Researcher: The target is a transcriptional regulator from Oxalobacteraceae.

Target sequence: MKIERYLSQEDAAILSRLAEHMLRMRDVRINFAEQLIELIGTAILLPENVRRDDCVALNSEVVYRDIEMGRVGTVVIVCPQEANDTLARVSILAPLAMALLGRPVGCIAEVRLPFDKLRHVEIVAVTPPGLAAERIAERRFA

Starting minibinder: MKYSEDEVIKFYDKIYKLFSEVKKKYKKKKDKEAEKIEDKINDRAMNGTDDYDKLMKELKELLKKLK

In silico complex, binder last:
């Protein structure tokens, strides 16, 4: 049974701009841009100003379980220029990020990889992008 | 920022092209040594990176060991 993706209008707009840019690049294969377009087009678009705190979003922190390797990891999914290995900031264009984006806590997602061993990751927890920063700011003003 | 947005896009285009070529040409071997190398390639490809030249070099080195 397929698990739906849910995207805020803000995230969908950012991803749409990226996909449109990729289509205009002469040295980028059109079927790469089409992967991102398909992700956006098959997702359920949330109403304006609505986010689901239990769904993976741009700049959210995701705790996942790598089922085959038996390991737990934590990443923040970010726009391409913001990737940073030391801070575990992973580009939306990476295979793990493409598998996770928009999916809810409890989902087991397939990561598509070069060899025919499928890799599955379970989404264990999501922390929304603004929540931790908001609470830190409230403490400083209190 | 070490790379422009266009450079990152071009890098992942090359990575997904490499995935396609490996999937098309590679026949799975029953050798435990080959399986370990395949798993390492999958691990390295899965998460992405902020050092794209290093990742591409590592993937190509690992792929050489399968030949």
């Amino acid at each position: 049974m397929k698990i739906e993706r849910y995207l805020s209008q803000e995230d969908a707009a950012i991803l749409s701009r990226l996909a449109e840019h990729m289509l205009r690049m002469r040295d980028v294969r059109i079927n790469f841009a089409e992967q991102l377009i398909e992700l956006i087009g098959t997702a359920i678009l949330l109403p304006e100003n609505v986010r689901r705190d239990d769904c993976v979003a741009l700049n959210s922190e995701v705790v996942y379980r790598d089922i085959e390797m038996g390991r737990v990891g934590t990443v923040v999914i970010v726009c391409p220029q913001e990737a940073n290995d030391t801070l575990a900031r992973v580009s939306i264009l990476a295979p793990l990020a493409m598998a996770l984006l928009g999916r809810p806590v409890g989902c087991i997602a397939e990561v598509r990889l070069p060899f025919d061993k499928l890799r599955h990751v379970e989404i264990v927890a999501v922390t929304p992008p603004g929540l931790a920063a908001e609470r830190i700011a409230e403490r400083r003003f209190a | 920022m070490k790379y422009s947005e266009d450079e990152v896009i071009k890098f992942y285009d090359k990575i997904y092209k490499l995935f396609s070529e490996v999937k098309k040409k590679y026949k799975k071997k029953k050798d435990k040594e080959a399986e370990k190398i395949e798993d390492k390639i999958n691990d390295r490809a899965m998460n992405g990176t902020d050092d794209y030249d290093k990742l591409m070099k590592e993937l190509k080195e690992l792929l050489k060991k399968l030949k």

Modeller: All structures and outcomes here are computed predictions, unverified by measurement.

Researcher: Is the binder predicted to be worse after V8→T/I9→Y than the starting template?

Modeller: No, it is predicted to bind about the same, so the template stays. T8 touches target P80 as valine did. Y9 keeps isoleucine's contacts with target L18, M22 and M25, trading V28 for H21 and L93. This largely nonpolar patch apparently accommodates a ring.

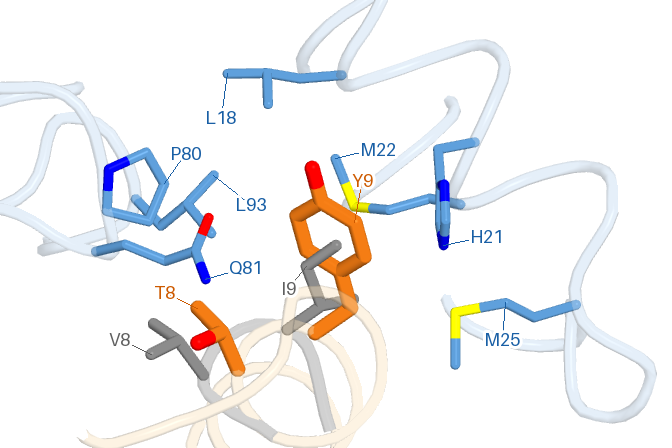
V8→T/I9→Y, with old side chains gray, new ones orange, and target residues including L18, M22, M25 and P80 blue. Throughout, dashed lines are the polar contacts of just the one model drawn; the text follows the consensus of the predictions, so the two can differ.

Researcher: Would A34→Y/A45→V count as affinity-maturing?

Modeller: Yes, predicted affinity improves, and this mutant becomes the template. Both positions lie in the binder's second helix. A45 only grazed the target, whereas the larger valine rests against target P114. Position 34 makes no lasting contact either way. Better packing at 45 is plausible, but neither replacement can be credited alone.

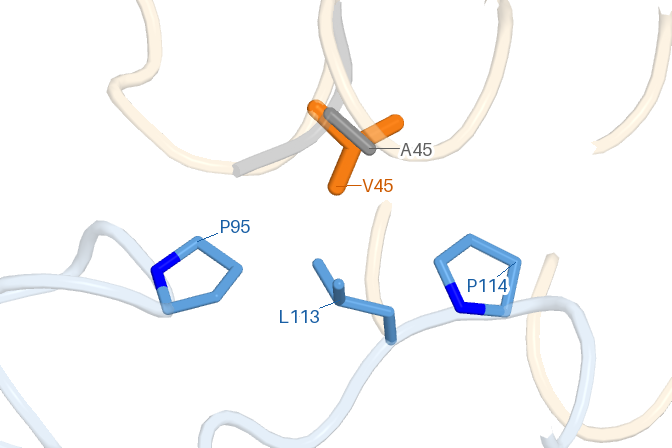
A45→V beside target P95, L113 and P114.

Researcher: Which direction does binding move with V8→L/N47→Y?

Modeller: Downward, in the prediction. L8 keeps target P80 and adds Q81. In a binder loop, N47 hardly reached the target, while Y47 lies against target Y64 and L96 and hydrogen-bonds to Y64. These gains don't explain the decline, though binder D13 loses its salt bridge to target R29.

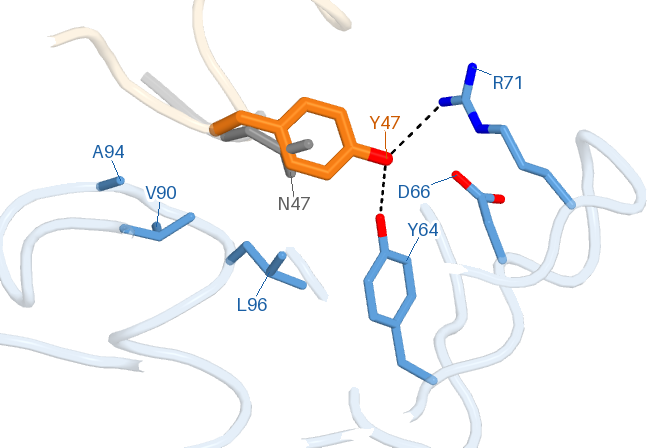
N47→Y near target Y64, V90 and L96.

Researcher: Is the I9→K/L63→F mutant a worse binder than the template?

Modeller: Yes, it is predicted to bind far worse. I9 nestled among target L18, M22, M25 and V28; lysine retains only M25. Position 63 just brushes target F115 before and after. A charge in that nonpolar patch is the likely problem, although the replacements aren't separated.

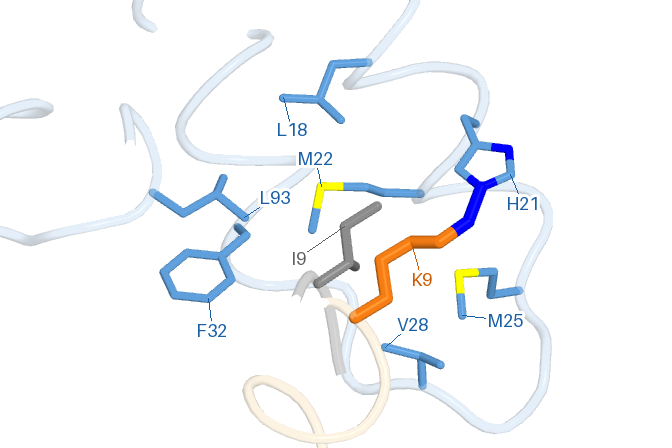
I9→K among target L18, M22, M25 and V28.

Researcher: Would Y16→F/I41→L mature affinity?

Modeller: No, modelled affinity stays flat. Without the hydroxyl, F16 loses the hydrogen bond to target L93's backbone, but its ring keeps F32 and P95 and adds P114. L41 meets target F115 as isoleucine did. The ring at 16 may matter more than the hydroxyl.

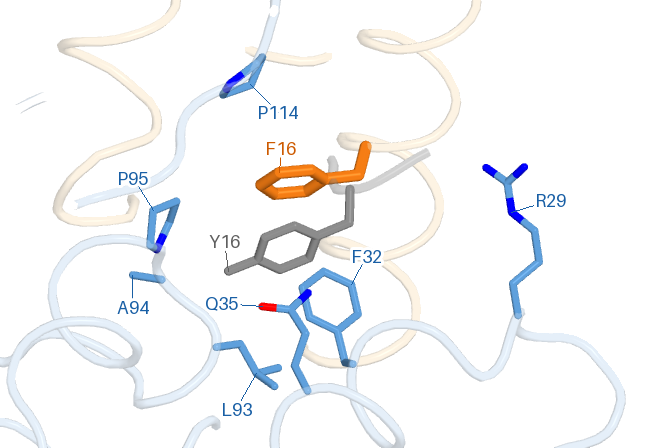
Y16→F with target F32, L93, P95 and P114.

Researcher: Which way does binding move with K17→M?

Modeller: Nowhere; the prediction stays flat. Both side chains lean from the first helix onto target R29, suggesting that this contact needs no charge.

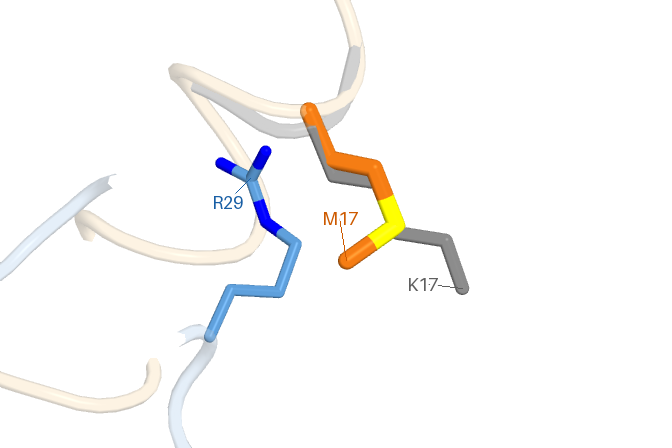
K17→M beside target R29.

Researcher: Is the binder worse after I9→V/N42→Y?

Modeller: Yes, computed binding is far worse. The shorter V9 loses target L18 and picks up F32. Y42, in the second helix, keeps target L113 and also presses against P114 and K117. Elsewhere, binder K10 loses its salt bridge to target D27. Reduced reach at 9 or excess bulk at 42 could be responsible.

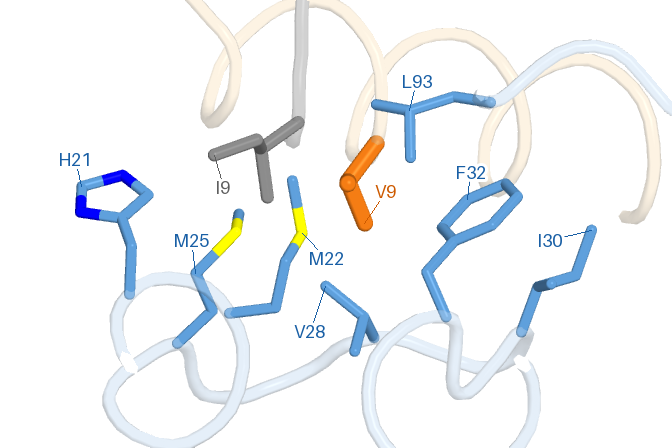
I9→V among target M22, M25, V28 and F32.

Researcher: Would N47→Y alone be affinity-maturing?

Modeller: No, it erodes predicted affinity. Tyrosine again reaches target Y64 and L96, but contacts disappear elsewhere, including binder Y12 with target S91. The ring may shift how the binder sits, and it could account for the earlier decline without V8→L.

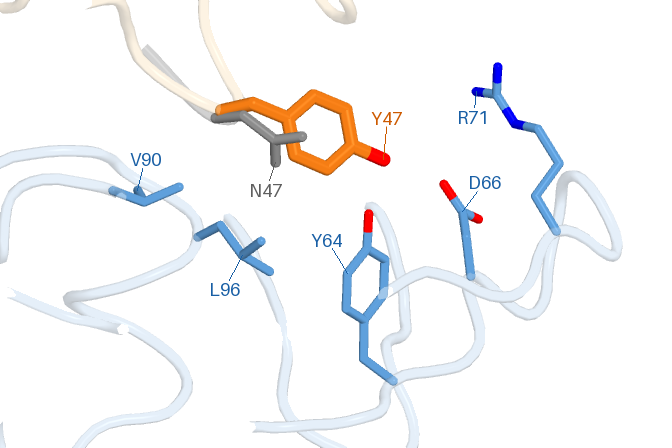
N47→Y with target Y64, D66, R71 and L96.

Researcher: Which direction does binding take with E38→D?

Modeller: Steeply downward, by prediction. From the second helix, E38 lies against target F115 and forms a salt bridge with K117. Aspartate keeps the charge and the F115 contact but loses the bridge, probably because it is a methylene shorter. Binder L66 also comes away from F115.

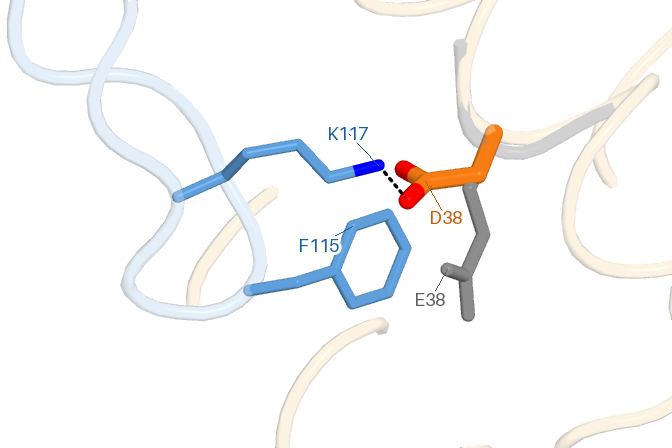
E38→D beside target F115 and K117.

Researcher: Does N47→L make a worse binder than the template?

Modeller: No, expected binding is about the same, and N47 stays. Leucine settles against target L96, which asparagine only skimmed, without displacing other contacts. The loop seems to tolerate leucine better than tyrosine, yet gains nothing from the added packing.

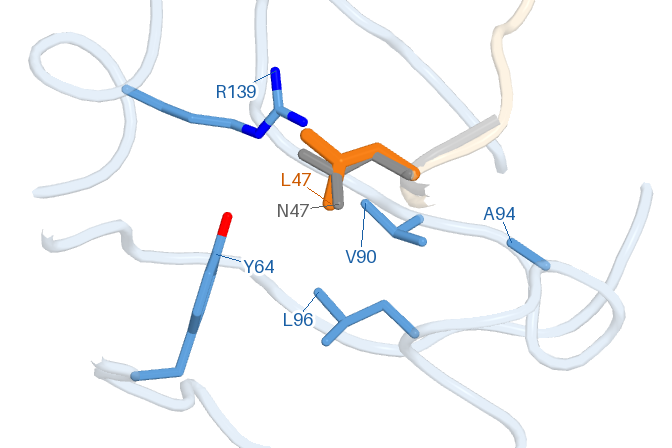
N47→L near target Y64, V90, A94 and L96.

Researcher: Would M1→L be considered affinity-maturing?

Modeller: Yes, it matures predicted affinity and joins the template. At the binder's N-terminus, leucine touches target Q81 just as methionine did. A backbone hydrogen bond appears between binder D39 and target R119, but it also appears in mutants that don't improve, so the contacts leave this gain unexplained.

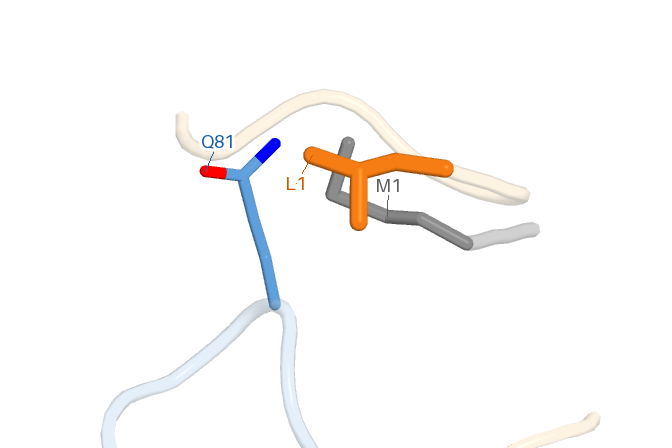
M1→L beside target Q81.

Researcher: Where does binding go with D13→I?

Modeller: Downward, as modelled. From the first helix, D13 contacts target V28, R29 and F32, holding R29 through a salt bridge and backbone hydrogen bonds. Isoleucine merely grazes F32. A nonpolar side chain cannot replace the carboxylate's pairing, which probably explains the loss.

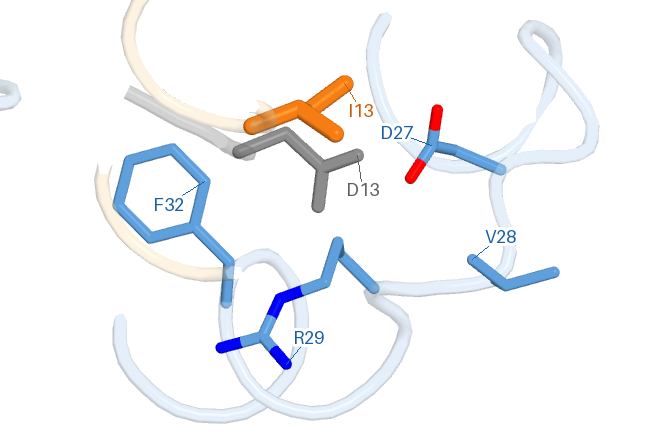
D13→I with target V28, R29 and F32.

Researcher: Is the binder worse after E5→L/K23→D?

Modeller: No, it is predicted to bind about the same, so neither is kept. L5 gives up the salt bridge to target R17 and the contact with L18, lying instead against H21, P80 and Q81. D23 exchanges lysine's salt bridge with target D116 for hydrogen bonds to the backbone of F115 and D116. Gains may offset losses at these opposite ends of the first helix.

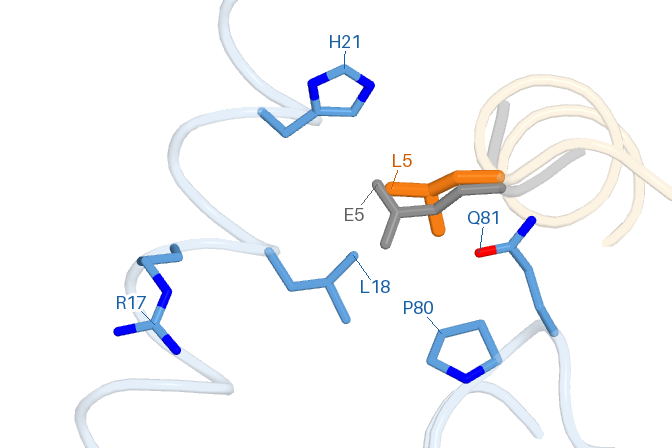
E5→L near target R17, H21, P80 and Q81.

Researcher: Would E61→D mature affinity?

Modeller: No, computed affinity stays flat. Neither acid at this third-helix position makes a persistent target contact, so shortening it presumably matters little.

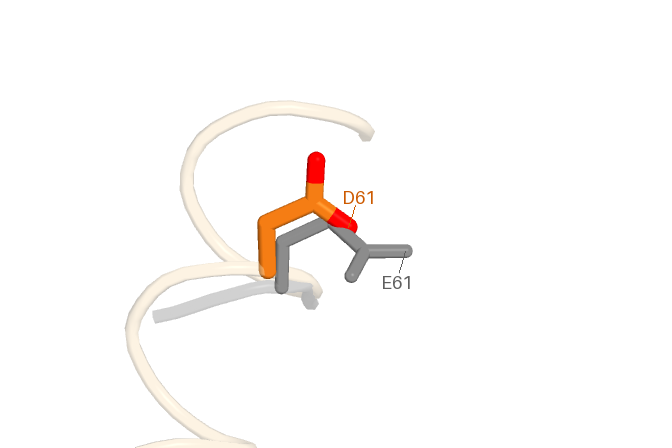
E61→D, with no target residue close enough to draw.

Researcher: Which direction does binding move with L66→Y?

Modeller: Predicted binding moves downward. L66, near the end of the third helix, rests on target F115, whereas tyrosine finds no stable contact. The larger, more polar side chain may not fit among the binder residues surrounding that ring.

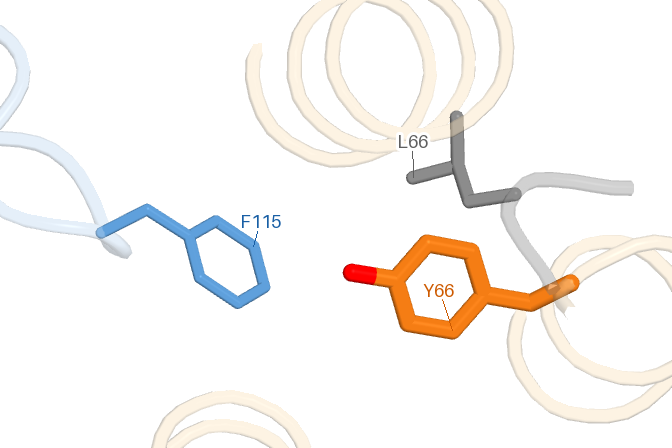
L66→Y with target F115.

Researcher: Is the E5→L/D50→S mutant worse than the template?

Modeller: Yes, it is expected to bind far worse. L5 again loses the bridge to target R17. In the binder loop, S50 keeps target A83, N84 and the backbone hydrogen bonds with D85. It stops packing against D85, but adds a hydrogen bond and removes a like-charge pairing, so local contacts hardly explain the drop. Since E5→L was tolerated alongside K23→D, suspicion falls on D50→S or the combination.

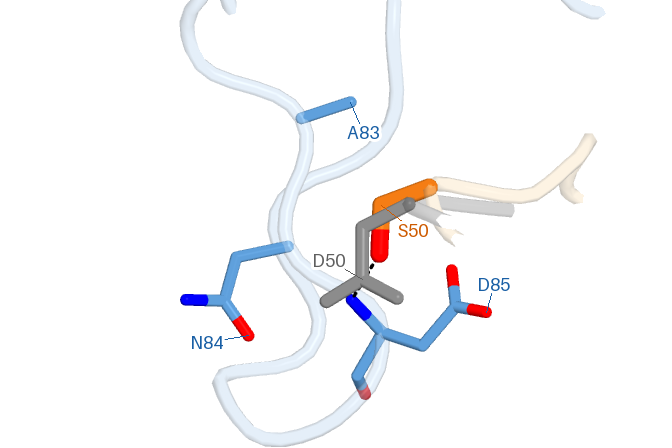
D50→S beside target A83, N84 and D85.

Researcher: Which design is best overall?

Modeller: The template carrying M1→L/A34→Y/A45→V. It is predicted to bind better than the start, with a confidently modelled interface.

Final sequence: LKYSEDEVIKFYDKIYKLFSEVKKKYKKKKDKEYEKIEDKINDRVMNGTDDYDKLMKELKELLKKLK

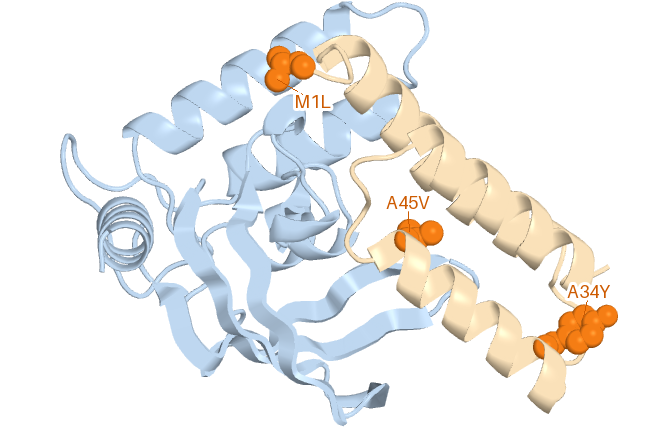
The final complex, with the target pale blue, the binder pale orange and the M1→L/A34→Y/A45→V side chains as orange spheres.

Researcher: What does this target want from a binder?

Modeller: On the binder's first helix, the predictions favor a sizeable hydrophobic residue at 9 against target L18, M22 and M25, aspartate at 13 for target R29, and an aromatic ring at 16 by target F32 and P95. Around target P114, F115 and K117, they favor glutamate's reach at 38 and aliphatic side chains at 41 and 66. They also prefer binder L1, V45 together with Y34, and probably D50.

They argue against shortening E38, putting isoleucine at 13, or placing tyrosine at 47 or 66. Lysine or valine at 9 and tyrosine at 42 are suspect, though seen only in paired replacements. Extra contacts alone don't ensure better predicted binding.